The target is a DUF1934 domain-containing protein from an Oscillospiraceae bacterium, and the binder is a nanobody.

Target: MSKKEAVISIKGTQFVDEQSDATELSVVGTLKKTDKGFVIEYDDYESVTGGKTVIALGDGALLMTRYGDITTEMYFKEGERSNSEYSTPYGNMTVGIYTVQLAYAEGENAVTVLLEYNIDFNSGFAARNILEISVNIKN
Starting binder: DVQLQASGGGSVQAGGSLRLSCVASQNILIFFPMGWYRQVPGSQRERVALINPFFITYAGSVEGRFTISRDNAKNSIYLQMNNLKPEDSAVYYCRAENKGSYWGQGTQVTVSS

A model of the two together, with the target as the first chain:
Amino acid sequence: MSKKEAVISIKGTQFVDEQSDATELSVVGTLKKTDKGFVIEYDDYESVTGGKTVIALGDGALLMTRYGDITTEMYFKEGERSNSEYSTPYGNMTVGIYTVQLAYAEGENAVTVLLEYNIDFNSGFAARNILEISVNIKN
Amino acid sequence: DVQLQASGGGSVQAGGSLRLSCVASQNILIFFPMGWYRQVPGSQRERVALINPFFITYAGSVEGRFTISRDNAKNSIYLQMNNLKPEDSAVYYCRAENKGSYWGQGTQVTVSS
């Protein structure tokens, strides 16, 4: 299975401290079909880490990996909490993720993803996030 | 304990630009949620921009005009404010979150029409 060039559109809405903010990103990247799902790849030099983002979808789960100054991973499966530990000069930072909803659909030349999750840092700072991802293979 | 030092405020004509800086006492930028907030007298602080390892987001009123960024080598975050409007006048604060909120001292931004 080969990678195909695609336009990747991501609309994000974040709720923090009872204030909502929205963002949009549109980039050219790739879509690859796999036995059980999809791999979406793109470069995002506007992100905190700057660099390649890989989104792997399959078996009702989504893994988002960002390769920059550090590698971060966020694992999403509807109804599940996952925790990741990161070492910092101030001790460990625990990043917790609870997946409220993960839904995706495929068409002949397109994939859509709806992801809603809560993220927290050391069980303190918390944000609710809604991501709408549209991937359209370029003709 | 994290100490934050914000600077870069000043007076500018509408349409102008300013760059705010927030220097942290220790390397906090990789994993701490950080942001810029602003406050006019008599109002609550509002979030202007947020950065964490996973997302950058902006208030709708500043999207397209303001850019948050970081420089790990200088332990700093920045707010580039372009096409400033009189309604952007406020005291700007930086914030870091780790088991509680840490706030820098404010820096005044004044935009003349």

Residues are numbered sequentially along each chain as shown. The structures and the outcomes here are all computed, with each candidate judged from its predicted complex; nothing was measured in a lab.

The target's site is mostly β-strand surface. Its center is greasy and aromatic (M74, M93, V95, I119, F121, F125), with Y90, T88 and I70 on one side and a polar edge, including Q14, Q19 and D21, on another. In the starting model, binder F54 covers much of the center, CDR1 reaches toward I70, M93 and Y90, and framework R47 forms a salt bridge with D21.

Problem: What do N27I, N52W and Y58T do together? Binder N27 lightly touches target Y90, N52 rests against F121, and Y58 grazes D21, A22 and T23.

Solution: The candidate underperforms the starting design in silico, which stays the running best. The model cannot place the three new side chains reliably, so contacts give no explanation. Tryptophan's bulk at 52 may be hard to fit, but the changes came as a set.

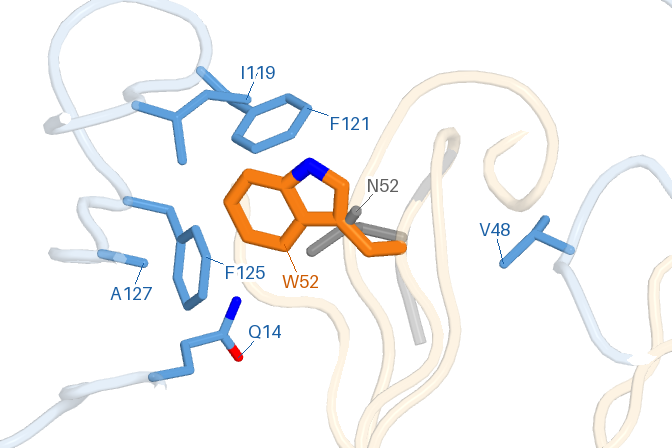
N52W, with the old side chain in gray, the new one in orange and target residues, including F121 and F125, in blue. These views use one predicted model apiece and draw its polar contacts as dashes; some don't hold up in repeat predictions, and the text doesn't count them.

Problem: What if CDR1 and CDR2 take I30S, F55N and Y58D? I30 sits against target I70, F55 lies near Q14, V48, R66 and N129, and Y58 is again beside D21.

Solution: This one is much less likely to bind than the running best, by the model, and is dropped. None of the new side chains has a trustworthy position. One plausible factor is that D58 brings a negative charge toward the target's acidic D21, though the other two changes could matter as much.

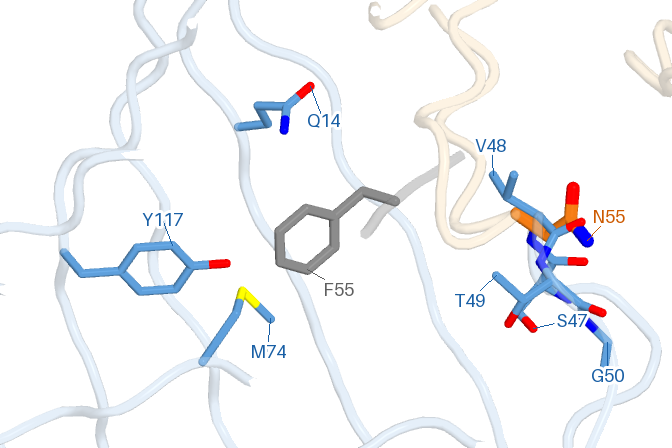
F55N near target residues Q14, V48 and Y117.

Problem: How does the design respond to F31Y with T57S? F31 covers target I70, Y86, T88 and M93, while T57 leans on Q14.

Solution: The pair outperforms the starting design in silico and becomes the new running best. Y31 keeps I70, T88 and M93, swaps Y86 for P89, and S57 now hydrogen-bonds to D21. Tyrosine probably suits this mixed patch by keeping an aromatic ring while adding a polar group. The credit is shared, since neither change was tried alone.

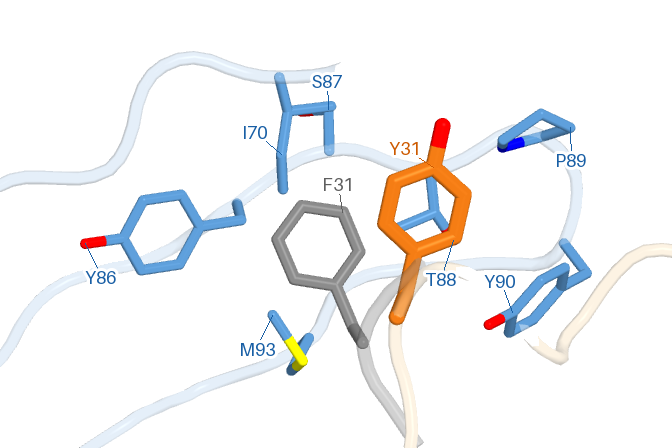
F31Y beside target residues I70, T88, P89 and M93.

Problem: Can the middle of CDR2 take L50F, F54V and A59K? L50 touches target F125, F54 spans T72, M74, Y86, V95, I119 and F121, and A59 sits lightly by Q19 and D21.

Solution: The candidate falls far behind the running best in silico, so F31Y and T57S stand without it. The model finds no dependable placement for the new residues. Valine is much smaller than phenylalanine and probably covers less of the greasy center, but the three effects cannot be separated.

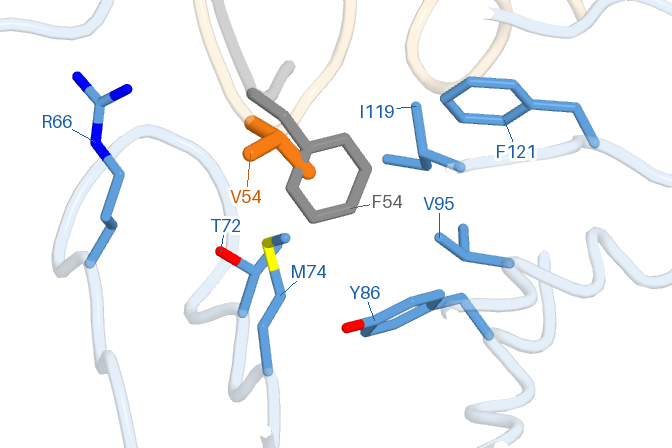
F54V over target residues T72, M74, I119 and F121.

Problem: What follows from N27K and P33Y in CDR1? N27 has only slight contact with target Y90, and P33 nestles against F121 and F125.

Solution: Together they make binding far less likely than for the running best, by the model, and neither is kept. K27 still just brushes Y90. Y33 holds F125 but not F121, and nearby L50 loses F125 while S57 loses Q14. The larger side chain at 33 may be crowding its neighbors.

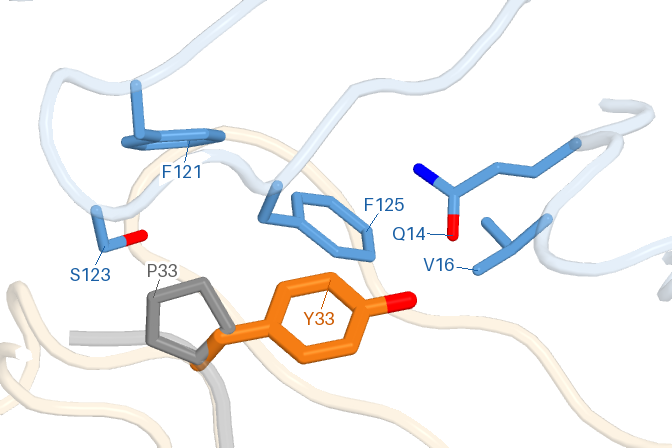
P33Y near target residues F121 and F125.

Problem: What do Y31I and S57H change? Y31 lies across target I70, T88, P89 and M93; S57 contacts Q14 and D21 and hydrogen-bonds to D21.

Solution: The running best keeps its place, as this candidate underperforms it in silico. I31 holds T88 and M93 but gives up I70 and P89. H57 gains V16 and Q19, yet loses Q14 and the hydrogen bond. Losing the aromatic ring at 31 is a likely contributor.

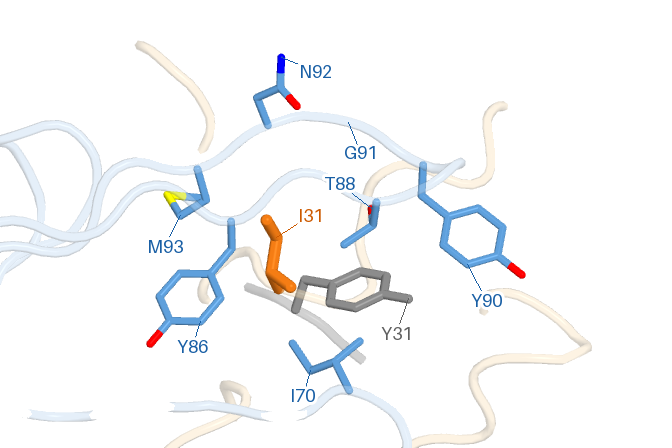
Y31I near target residues I70, T88 and M93.

Problem: Do positive charges help, as I30K and S57R? I30 now sits by target D69, and S57 by D21, so both are near acids.

Solution: By the model, this candidate is far less likely to bind than the running best, and it is set aside. Neither long side chain gets a reliable position. Opposite charges alone would suggest a benefit, so the contacts leave this result unexplained.

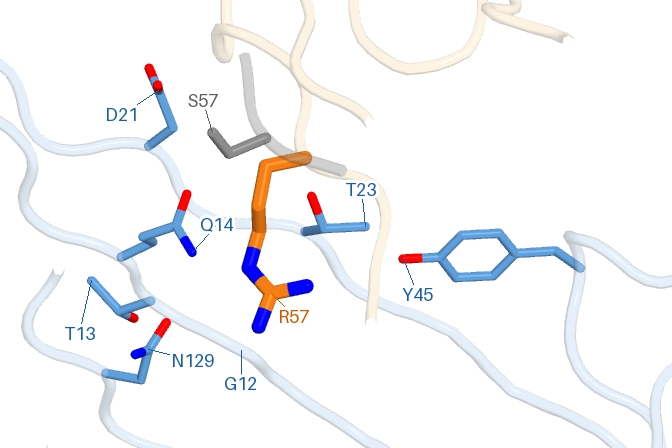
S57R near target residues Q14, D21 and T23.

Problem: How do P33R and A59V fare? P33 touches the target's F121 and F125, and A59 lies close to Q19 and D21.

Solution: They underperform the running best by a wide margin in silico, and the design reverts. Both new side chains are placed without confidence. Arginine's charge is probably a poor match for two phenylalanines, though A59V may share the blame.

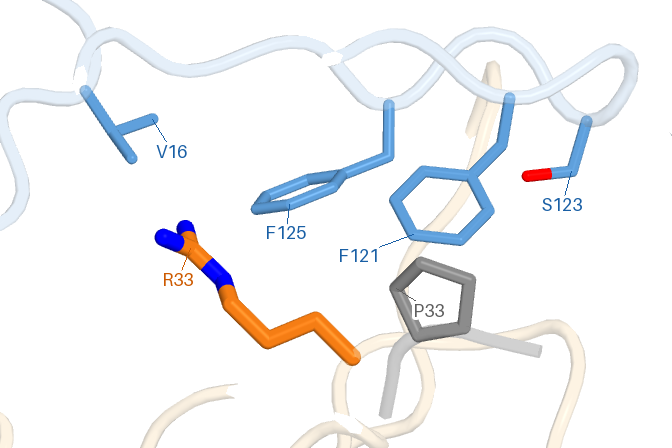
P33R facing target residues F121 and F125.

Problem: What happens with I28M, Y31D and L50M? I28 rests on target Y90, Y31 on I70, T88, P89 and M93, and L50 on F125.

Solution: The candidate is less likely to bind than the running best, by the model, and is not carried forward. M50 keeps F125, but M28 has a weaker hold on Y90 and D31 retains only T88. A small, charged side chain likely cannot replace tyrosine's broad contact there.

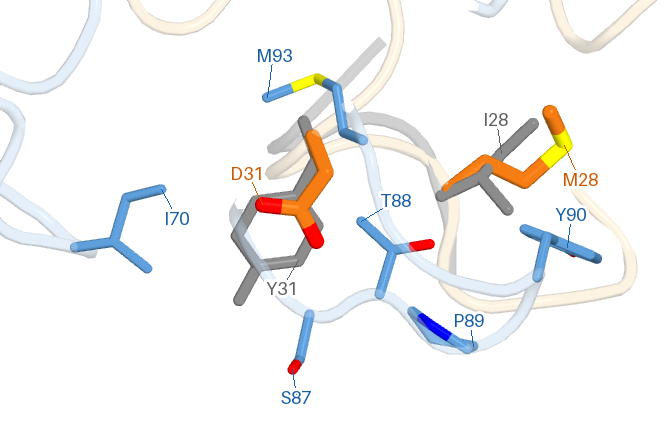
Y31D and I28M near target residues I70, T88, Y90 and M93.

Problem: What do N27H, I56D and S57T bring? N27 is loosely near target Y90, I56 lies on V48, and S57 contacts Q14 and D21. The last change restores the starting residue.

Solution: This trio outperforms the running best in silico and replaces it. H27 settles against Y90, D56 keeps V48 and adds a backbone hydrogen bond to T23, and T57 hydrogen-bonds to Q14 while touching D21, A22 and T23. The polar groups probably suit this edge, but the gain belongs to the set.

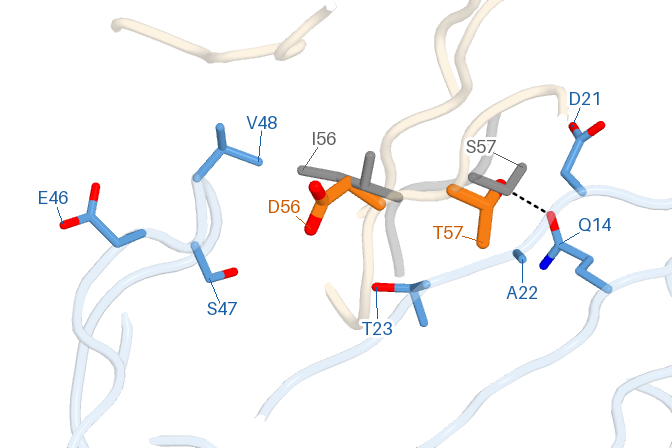
S57T and I56D near target residues Q14, D21, T23 and V48.

Problem: What is the effect of Y31H with E97I? Y31 now contacts target I70 and T88, and E97 in CDR3 lies against F125.

Solution: Predicted binding drops far below the running best, which remains unchanged. The whole binder moves: H31 meets Y86 instead, I97 meets V16, and H27, P33 and R47 all lose contacts. Histidine's smaller ring may not hold tyrosine's place, but E97I could equally have caused the move.

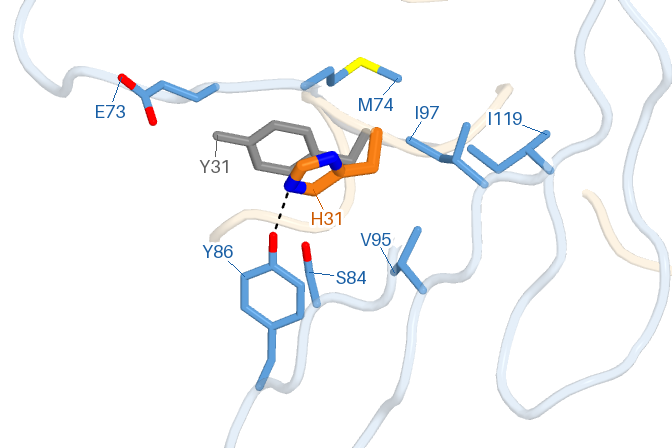
Y31H near target residues M74, Y86 and I119.

Problem: Can the site accept I28M, P33L and Y58A? I28 is close to target Y90, P33 touches F121 and F125, and Y58 shares a backbone-to-backbone hydrogen bond with A22.

Solution: The candidate does far worse than the running best in silico, so all three are discarded. L33 keeps both phenylalanines and M28 touches Y90, yet the pose shifts. A58 loses the hydrogen bond, and R47 loses bonds to V16 and Q19. Alanine's lack of an aromatic ring at 58 is one likely weakness.

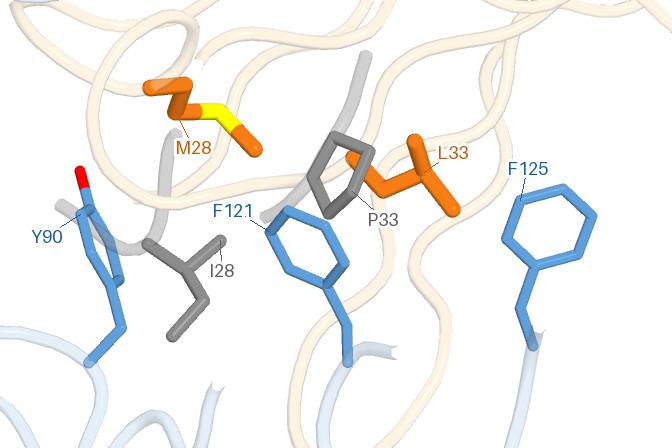
P33L and I28M near target residues Y90, F121 and F125.

Problem: What do F32Y and N52S do? F32 only grazes target M93 and N122, while N52 lies against F121.

Solution: The pair is more likely to bind than the running best, by the model, and takes over. Y32 now contacts M93, F121 and S123, which fits a ring with a polar group on a mixed surface. S52 has no lasting contact. The pose also moves, costing R47 its salt bridge with D21, so the gain is not free or assignable to one change.

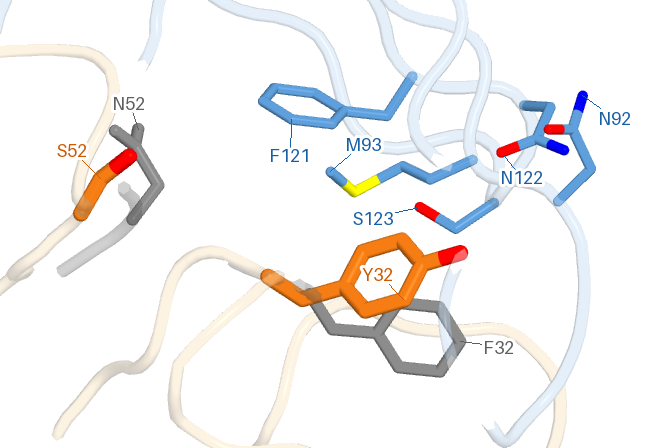
F32Y and N52S near target residues M93, F121 and S123.

Problem: How about P33S, Y58E and N98S? P33 covers target F121 and F125, Y58 now spans G12, T13, Q14, D21, A22 and T23, and N98 lightly meets S123.

Solution: This candidate trails the running best badly in silico and goes no further. The model gives none of the replacements a firm position. E58 would put a negative charge near D21, a probable handicap, but P33S and N98S are tangled up in the result.

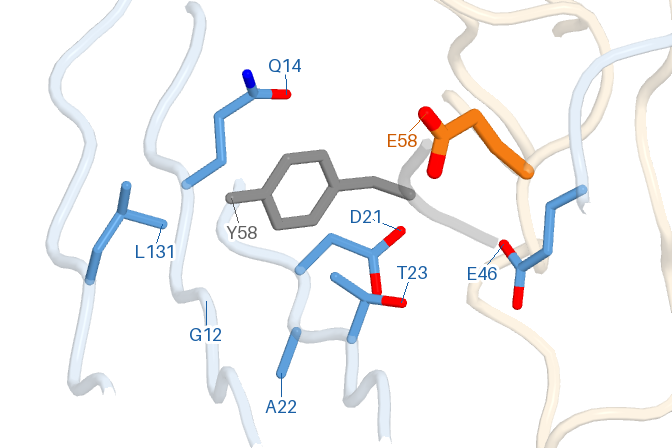
Y58E near target residues Q14, D21, T23 and E46.

Problem: What can CDR3 do with N98Y, K99E and S101G? N98 brushes target S123, K99 sits more firmly on it, and S101 touches nothing steadily.

Solution: By the model, this is more likely to bind than the running best, and all three changes are kept. Y98 hydrogen-bonds to the backbone of Y90, G100 gains a backbone-to-backbone bond with S123, and R47 regains its salt bridge with D21. E99 touches S123 only faintly. Tyrosine's reach and polar group probably help, though the trio was tested together.

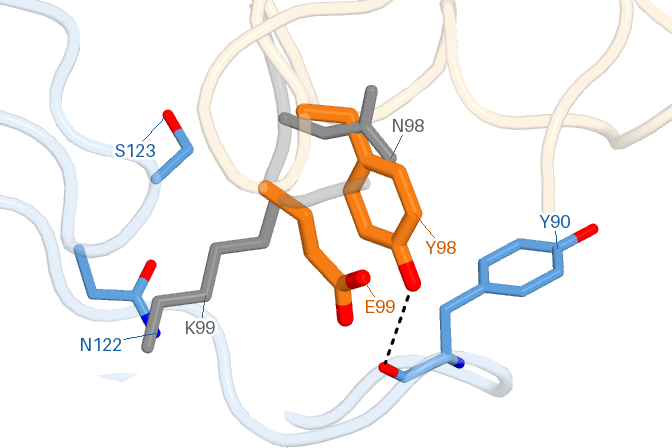
N98Y and K99E near target residues Y90, N122 and S123.

Problem: What if F54D and Y58D enter CDR2? F54 covers target T72, M74, Y86, M93, V95, I119 and F121, and Y58 spans G12 through Q14 and D21 through T23.

Solution: The candidate is far less likely to bind than the running best, by the model, and is rejected. The pose shifts, D54 bonds to S47 and V48 instead, and D58 ends up near E46, another acid. Trading greasy contact for charge is the likely cost.

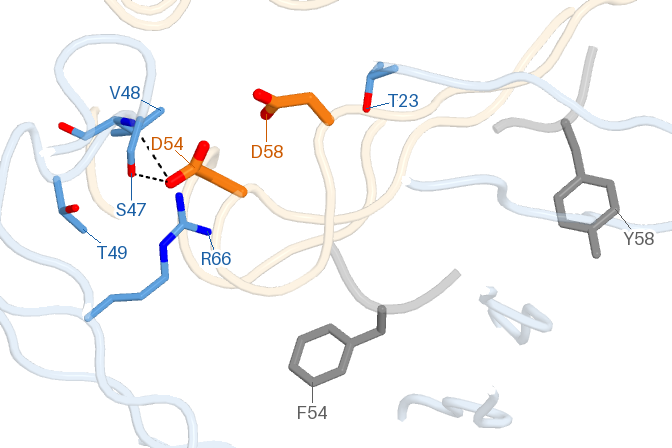
F54D and Y58D near target residues S47, V48 and R66.

The overall best is therefore the candidate with the CDR3 trio, predicted to be far better than the start. It differs by N27H, F31Y, F32Y, N52S, I56D, N98Y, K99E and S101G.

Final binder: DVQLQASGGGSVQAGGSLRLSCVASQHILIYYPMGWYRQVPGSQRERVALISPFFDTYAGSVEGRFTISRDNAKNSIYLQMNNLKPEDSAVYYCRAEYEGGYWGQGTQVTVSS

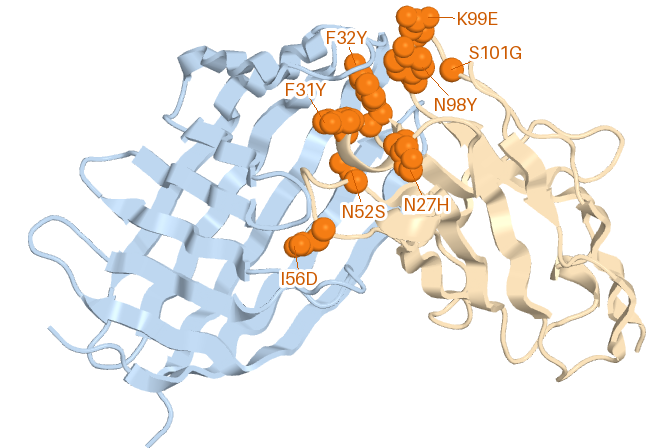
The final complex, with the target in pale blue, the binder in pale orange and the side chains changed from the start as orange spheres.

What does this target want? The predictions favor a large aromatic at 54 over the greasy center: valine and aspartate there both appear in candidates that fall far behind. They favor P33 against F121 and F125, since tyrosine, arginine, leucine and serine all came with large losses, always alongside other changes. Tyrosine looks best at 31, where isoleucine, aspartate and histidine did worse in company, and at 58, where threonine, alanine and acids did too. Acids at 58 are especially doubtful near D21 and E46.

Around this core, small polar residues suit 57, with serine and threonine both in successful sets and histidine and arginine in failed ones. R47 is worth keeping for Q19 and D21, and D56 ends in a predicted salt bridge with R66. Y32 and Y98 add polar aromatic contact toward S123 and Y90. The predictions advise against bulk at 52 and charge in the greasy center, but most of these lessons rest on combined changes, so single swaps would be the natural next check.